# Minibinder design against endoribonuclease YbeY

The binder covers a broad surface of YbeY from Proteocatella, running from strands dotted with acidic residues, across aromatic and aliphatic side chains, to a histidine-containing pocket. The starting design has 71 residues and makes contact through helix 1, helix 3 and its C-terminal tail. All structures and outcomes here are computed, not measured.

Target sequence: MIELNYDLGEYAEDISDEIIEKIRHIISEALEIHGLSGSYEVSLSFVDDEEIREINCQYRKKDTKTDVLSFPMFTREEIDTMTNSQAQALSAAPELLGDIIISVPTAKTQAIDYNHSFTREVCFLACHSILHLLGYDHENSEETAVMQDMERQILGKAGITREHDHEGN

Starting binder: QSDRRRSYILLRRARYVLSRGDDEAERERLIEEIKAEIEEVTSESLRRALVKALRLLEGRAYVSVDFVRAR

The predicted pose of the binder on its target:
């Protein structure tokens, strides 16, 4: 079970209820694929480039904007322990997996640059971010390939595809 | 709303301090702010996360993983 707590900031006209429900679905699929059957919470904030730049500077020491920042609450080892334990099922309160921050202006620019919808771009950033909250990283080409394959699986299960793609299988 | 945002920011700061381990002044400030937030927060999941963070900060625990990711 997932509790998605989100703050649209100034972007209520850009982030529709449909987008939020797609993100919720993406997170649910990610949890299911990883065997996380307990109750979980994720925080999601939509911000501008200036705000995400300030956060990036504060926590990563990079004075530049970025498309998304993720703040995991658990290490990969802790996540693995949660998947192997029934003790989580007895907890009354959900576990906070972490905090996700998306820049809406950058997502709009990237959607145009990558030639796909704004919805698709936001959903991709959310999918990428939930994998970071679950302990994935991409420090080398092998990790990158694993993470990209997982993103493709999750987005596919959630019905998120490129607008120009055809199911030619 | 403002409770949730304040709690999330405190948790970000806690994970940063725990990953660095070298800013005692921020650690002490953060401990006091988290104690105050625990008394105000209404979300049980946030309160549990804040209590965990407080225990780790007071115990001078160290979390050896990078806790913030960009794309």

Every edit is to the binder, and each candidate is built on and compared with the current lead, initially the starting design.

1. If the binder takes on p.Arg5Ile, p.Tyr8Phe, p.Glu44Gln and p.Arg71His, engagement will likely be severely impaired. No reliable pose emerges. The edits remove groups that pair with target acids: Arg5 with Asp7, the Tyr8 hydroxyl with Glu41, and Arg71 with Asp67 and Glu121.

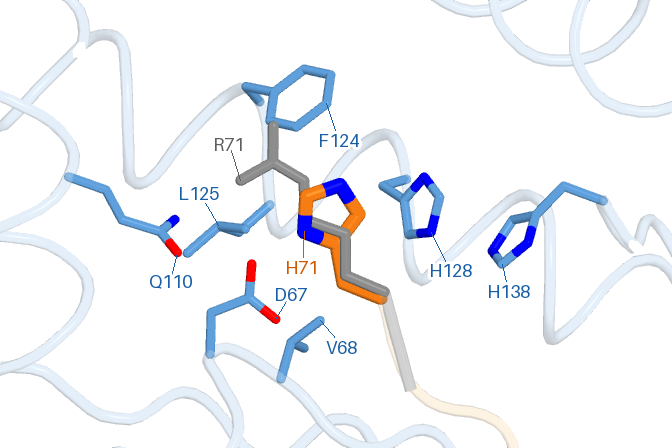
The p.Arg71His edit near target Asp67, Phe124 and His128, with the old side chain gray, the new one orange and target residues blue. Throughout, dashed lines are the polar contacts of just the one model drawn; a bond that most other predictions lack is treated as absent in the text.

2. Note on p.Arg4Tyr, p.Arg12Ala, p.Arg69Gln and p.Ala70Val: predicted binding goes down sharply. The model cannot place this binder with confidence. In the lead, Arg4 forms salt bridges with target Glu3 and Glu41, Arg12 with Asp99, and Arg69 with Asp137. Neutralizing all three plausibly removes anchors along the whole interface.

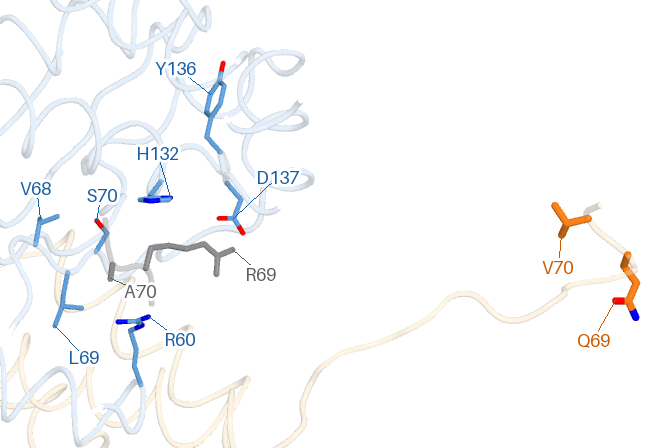
The p.Ala70Val and p.Arg69Gln edits, overlaid on the lead's pose near target Arg60, His132 and Asp137.

3. Under p.Arg4Tyr, p.Arg5Pro, p.Arg13Met and p.Arg71Gln, the modelled interaction is strongly disfavoured. The pose is uncertain. Arg13 only grazes the target, but the other three arginines all meet acids, and proline may also disturb helix 1.

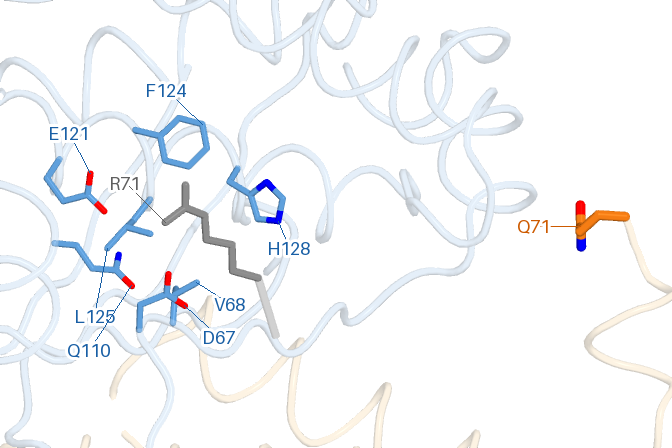
The p.Arg71Gln edit, overlaid on the lead's pose near target Asp67, Glu121 and Phe124.

4. Together, p.Arg5Lys, p.Tyr16Gly and p.Val68Ile seem to diminish predicted affinity greatly. No dependable complex forms. In the lead, Tyr16 and Val68 both rest against target Tyr59. Glycine gives up that packing and may loosen helix 1, while isoleucine adds bulk beside it.

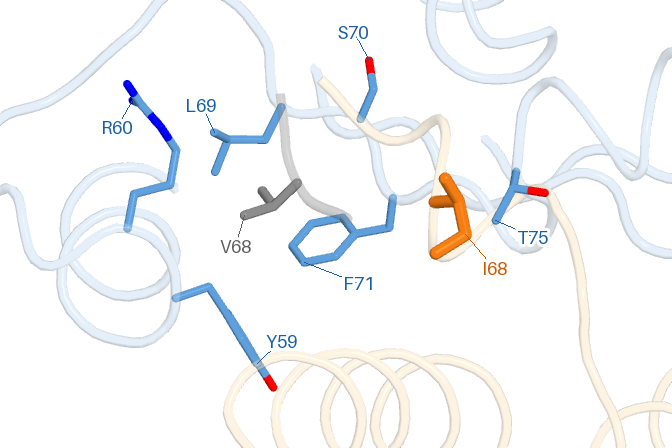
The p.Val68Ile edit, overlaid on the lead's pose near target Tyr59, Arg60 and Phe71.

5. With p.Arg4Ile, p.Arg12Phe, p.Val68Thr and p.Arg71Gln, engagement will likely be much impaired. The binder's position is unresolved. Arg12 normally lies against target Tyr59, Phe71 and Ile101 while pairing with Asp99, and phenylalanine could supply only the packing. Threonine also brings a hydroxyl to a largely nonpolar contact.

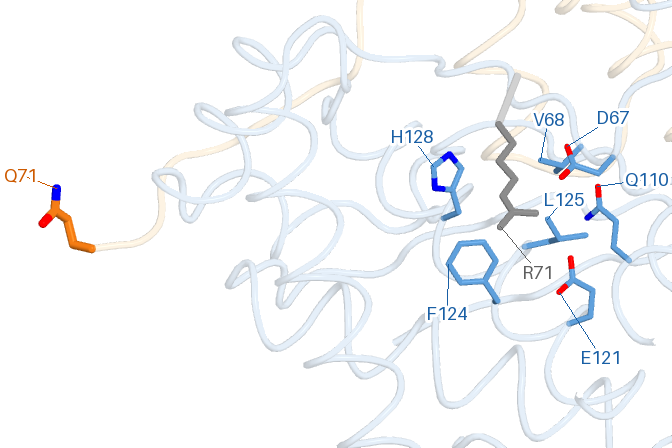
The p.Arg71Gln edit, overlaid on the lead's pose near target Asp67, Leu125 and His128.

6. Note on p.Arg4Gln, p.Leu11Phe, p.Arg15Lys and p.Glu44Lys: computed binding falls steeply. There is no trustworthy pose to inspect. Leu11 and Arg15 share target Met73 in the lead, and Arg15 hydrogen-bonds to the backbone of target Pro72. Reshaping that pair may matter, as may losing Arg4's charge.

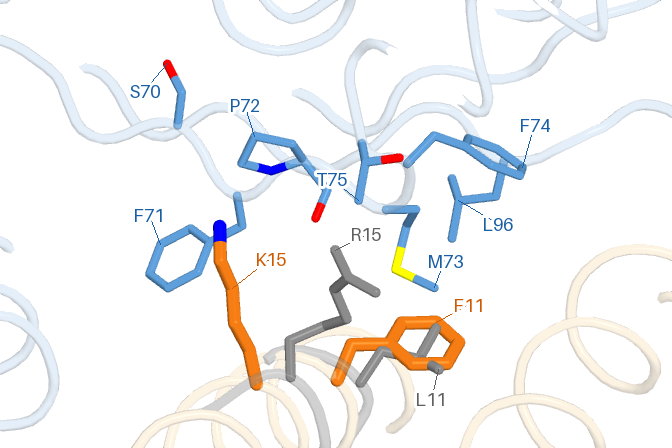
The p.Arg15Lys and p.Leu11Phe edits, overlaid on the lead's pose near target Pro72 and Met73.

7. Under p.Arg4Met, p.Glu44Gln, p.Ser45Pro and p.Phe67Tyr, the predicted interaction is essentially unaffected. The binder docks differently, however, and positions 4, 44 and 45 lose steady contact. Whereas Phe67 only brushes the target, Tyr67 sits against target Phe124, His128 and Met147 and hydrogen-bonds to Glu151, perhaps compensating. The starting design remains the lead.

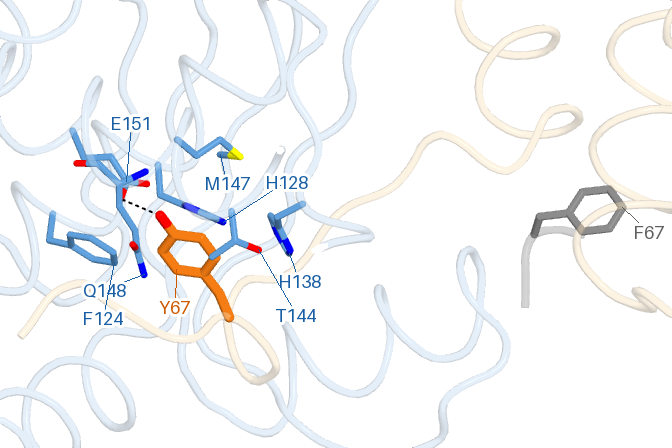
The p.Phe67Tyr edit near target Phe124, His128 and Glu151, with the two binders superimposed.

8. The edits p.Arg15Tyr, p.Arg48Phe, p.Lys52Phe and p.Arg69Ala seem to diminish modelled affinity drastically. No convincing pose is found. Arg48 and Lys52 on helix 3 normally pair with target Glu95 and Glu78, which phenylalanines cannot do, and Ala69 cannot replace the salt bridge to target Asp137.

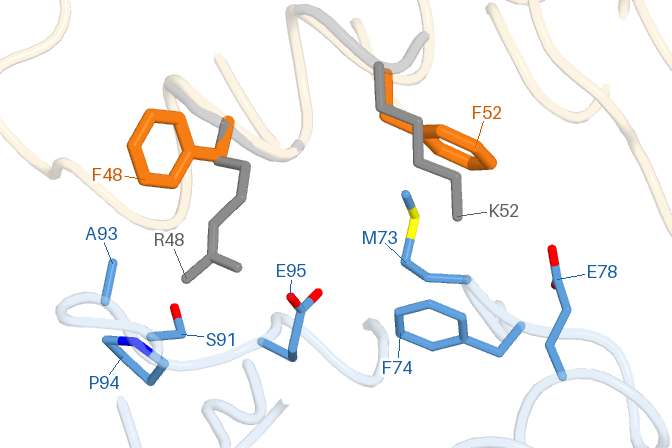
The p.Arg48Phe and p.Lys52Phe edits, overlaid on the lead's pose near target Glu78 and Glu95.

9. If the binder takes on p.Ser45Ala, p.Lys52Arg and p.Arg69Lys, engagement will likely be enhanced. Ala45 trades a hydrogen bond to target Glu41 for packing across Glu41 and Pro94 to Leu96. Arg52 lies against target Phe74 and pairs with Glu95 instead of Glu78. Lys69 keeps the bonds to target Asp137 and the Ser70 backbone, and adds contact with Pro72. Extra packing with charges preserved may explain the gain. This becomes the current lead.

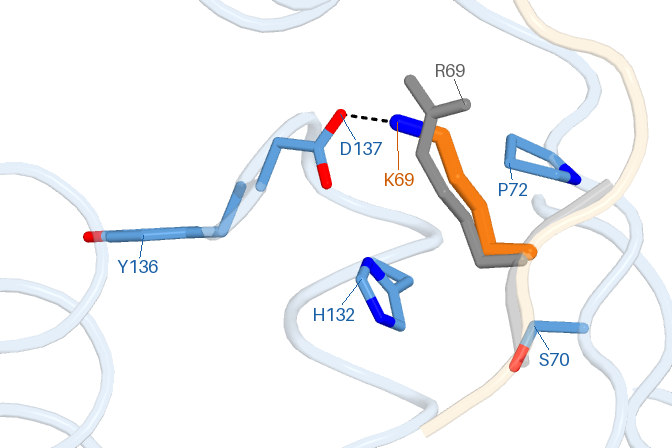
The p.Arg69Lys edit near target Ser70, Pro72, His132 and Asp137.

10. Note on p.Ala53Ser, p.Phe67Trp, p.Ala70Gly and p.Arg71Asn: predicted binding goes up. Position 67 leaves target Tyr59 and Phe71, which it touches in the lead, and spreads its larger ring over Pro72 to Thr75. Gly70 loses contact with target Arg60 but keeps the backbone bond to His132. Asn71 replaces a salt bridge to target Asp67 with hydrogen bonds to Asp67 and His128, so that pocket apparently needs no positive charge. Ser53 is marginal. All four edits carry forward.

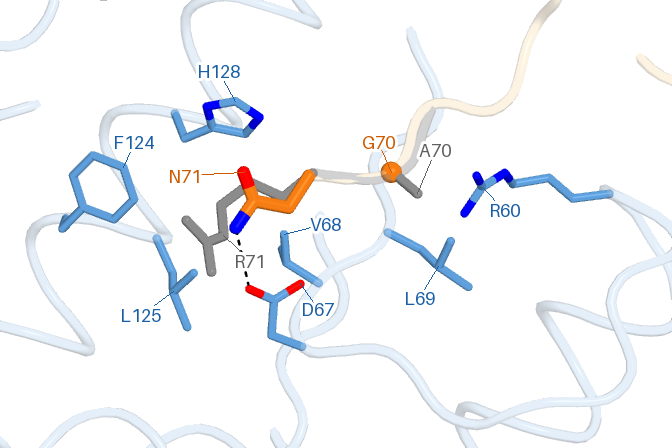
The p.Arg71Asn and p.Ala70Gly edits near target Arg60, Asp67 and His128.

11. Under p.Tyr8Leu, p.Ser43Arg and p.Val68Ala, the computed interaction is about unchanged. Leu8 packs against target Ser43 and Asp99, leaving Leu96. Arg43 turns a hydrogen bond with target Glu41 into a salt bridge, while Arg4 moves to target Asp7. Ala68 gives up target Tyr59, Arg60 and Phe71 for Ser70 and His132. Gains and losses may cancel, and the lead stands.

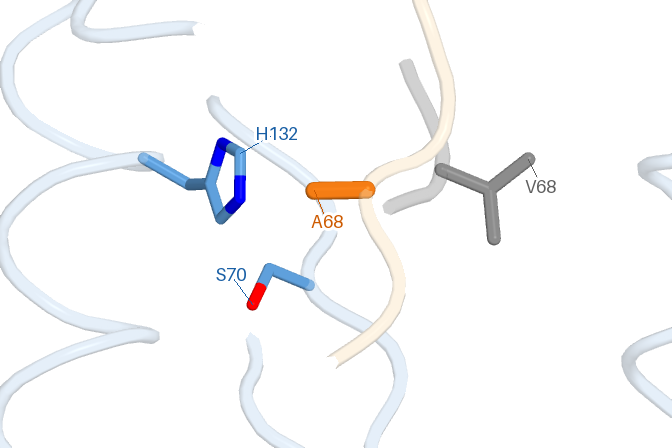
The p.Val68Ala edit near target Ser70 and His132, with the two binders superimposed.

12. Combined, p.Tyr8Leu, p.Glu32Arg, p.Ser43Arg and p.Ser64Pro seem to enhance predicted affinity. Leu8 again meets target Ser43 and Asp99. Arg43 takes over target Glu3 and Glu41, and Arg4 instead engages target Asn5, Tyr6 and Asp7. Keeping Val68 may be what distinguishes this from candidate 11, although Arg32 and Pro64, neither in steady contact, could act indirectly. This is the new lead.

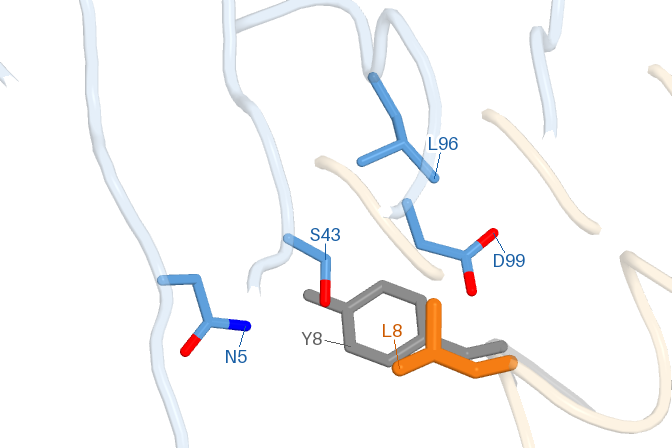
The p.Tyr8Leu edit near target Ser43, Leu96 and Asp99.

13. With p.Glu44Gln, p.Val68Ile and p.Lys69Glu, engagement will likely be badly impaired. The pose shifts, taking Ile68 to target Phe124 and His128 and pulling Trp67 off target Pro72 and Met73. Glu69 loses the links to target Ser70 and Asp137, as might be expected when an acid faces an acid.

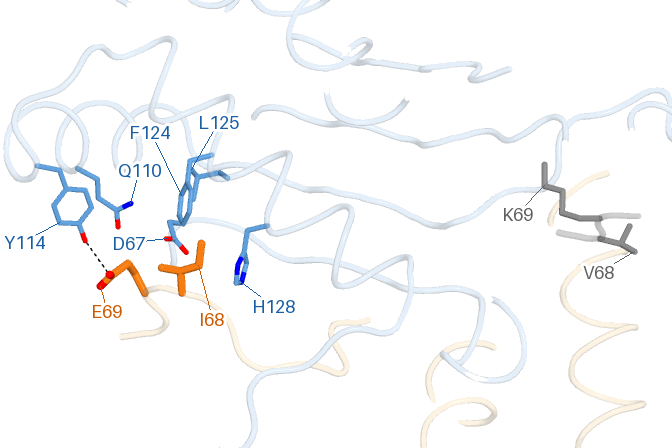
The p.Lys69Glu and p.Val68Ile edits near target Tyr114, Phe124 and His128, with the two binders superimposed.

14. Note on p.Arg13Thr, p.Arg43Val, p.Arg48Val and p.Lys69Arg: modelled binding drops a long way. The valines forfeit salt bridges to target Glu3, Glu41 and Glu95, which may be why the binder slides. Arg69 pairs with target Glu121 instead of Asp137, and Arg4 loses target Asp7.

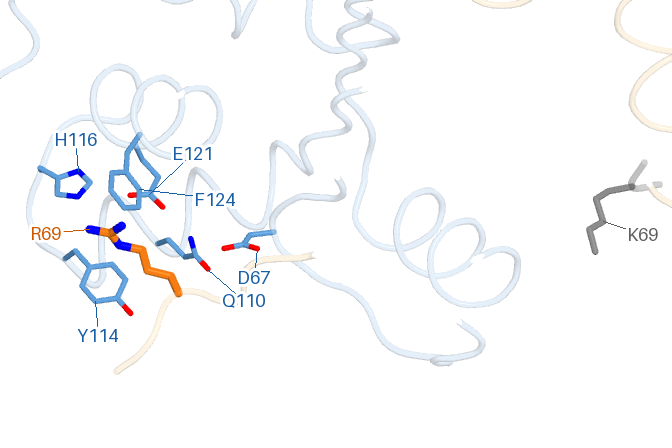
The p.Lys69Arg edit near target Tyr114, Glu121 and Phe124, with the two binders superimposed.

15. Under p.Arg13Gln, p.Ala49Pro, p.Val68Ile and p.Lys69Arg, the predicted interaction is heavily disfavoured. Local contacts do not explain it: positions 49, 68 and 69 keep their partners, and Gln13 packs against target Tyr59. Proline may strain helix 3, and Arg4 loses its hold on target Tyr6, Asp7 and Leu44.

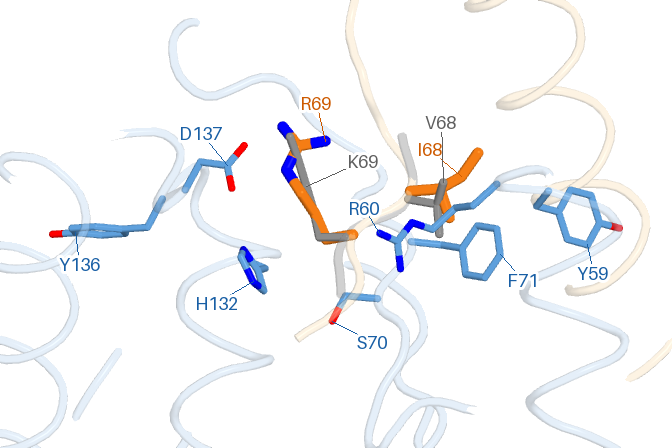
The p.Lys69Arg and p.Val68Ile edits near target Tyr59, Phe71 and Asp137.

16. The edits p.Arg4Leu, p.Leu8Ile, p.Arg12Gln and p.Glu44Asp seem to diminish computed affinity. Ile8 keeps the same neighbours, but Leu4 abandons arginine's polar network and merely grazes target Asn5. Gln12 loses target Ile101 and offers Asp99 a hydrogen bond in place of a salt bridge. The two lost charges are the likeliest cause.

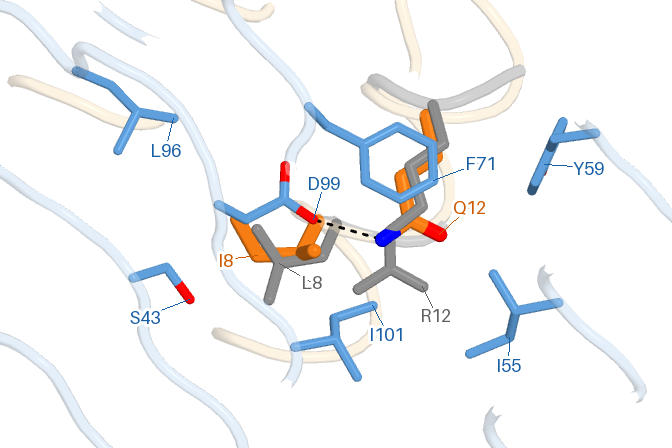
The p.Arg12Gln and p.Leu8Ile edits near target Tyr59, Asp99 and Ile101.

17. If the binder takes on p.Arg12Gly, p.Arg15Asn, p.Arg52Glu and p.Val68Arg, engagement will likely be greatly impaired. No credible pose remains. Gly12 has no side chain to pack or pair. Judging from the lead, Glu52 would face target Glu78 and Arg68 would face target Arg60, both potentially repulsive.

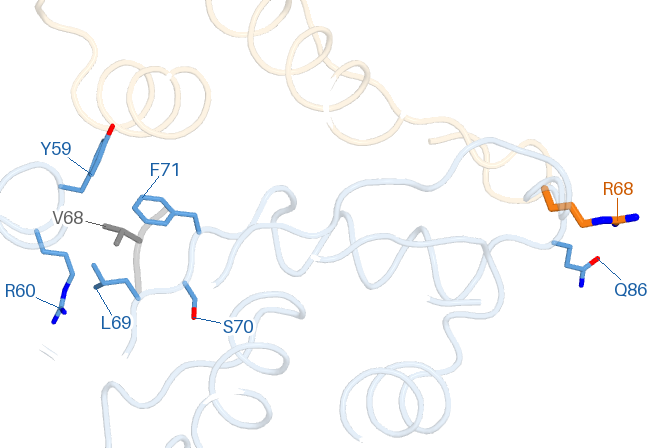
The p.Val68Arg edit, overlaid on the lead's pose near target Tyr59, Arg60 and Phe71.

18. Note on p.Leu11Ala, p.Arg12Asn, p.Ala49Tyr and p.Asn71Arg: predicted binding goes down markedly. Ala11 loses target Met73, and Asn12 loses target Asp99 and Ile101. Tyr49 reaches target Met73 and Arg71 restores the salt bridge to target Asp67, but these apparently cannot offset the losses on helix 1.

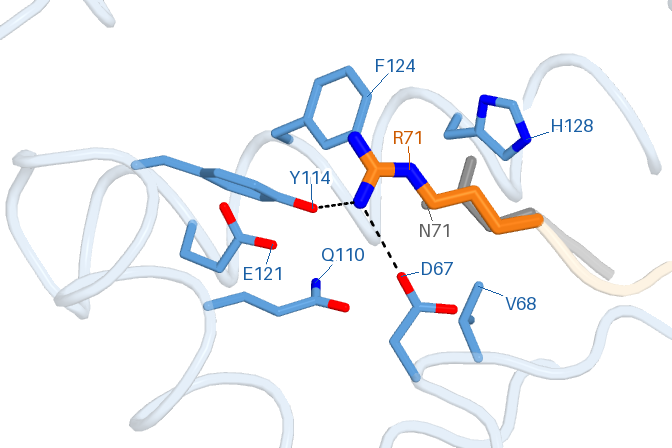
The p.Asn71Arg edit near target Asp67, Phe124 and His128.

The best design is candidate 12, which accumulates the edits of candidates 9, 10 and 12. Its predicted binding is far better than that of the starting design, and its interface is modelled with confidence.

Final binder: QSDRRRSLILLRRARYVLSRGDDEAERERLIREIKAEIEEVTREALRRALVRSLRLLEGRAYVPVDWVKGN

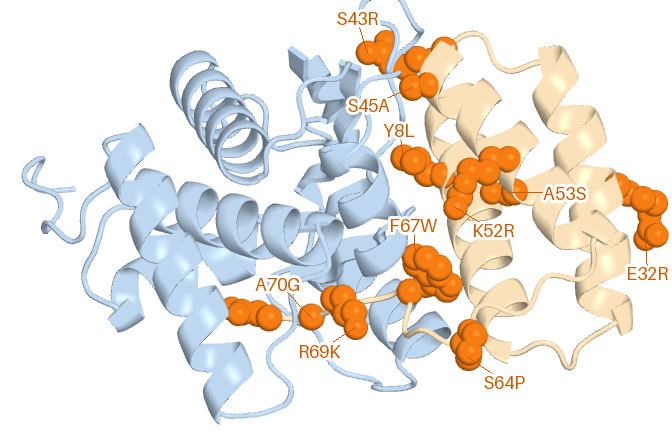
The final complex, with the target pale blue, the binder pale orange and side chains that differ from the start as orange spheres.

Because edits come in groups, single-position preferences are inferences. The predictions favour positive side chains facing the target's acids: binder Arg4 at Asp7, Arg5 at Glu51, Arg43 at Glu3 and Glu41, Arg48 at Glu95, Arg52 at Glu78, and Lys69 at Asp137. Binder Arg12 combines packing on target Tyr59 and Phe71 with a salt bridge to Asp99, and every candidate replacing it fares worse.

Between these charges, the models favour fitted packing: binder Leu8 on the target's strands, Leu11 and Arg15 on target Met73, Tyr16 and Val68 on target Tyr59, small alanines at 45 and 49, and Trp67 across target Pro72 to Thr75. The tail holds through backbone hydrogen bonds from Lys69 and Gly70, with polar Asn71 at target Asp67 and His128. The predictions argue against acids at binder positions 52 and 69, larger side chains at 68, proline at 49, and removing several salt bridges at once.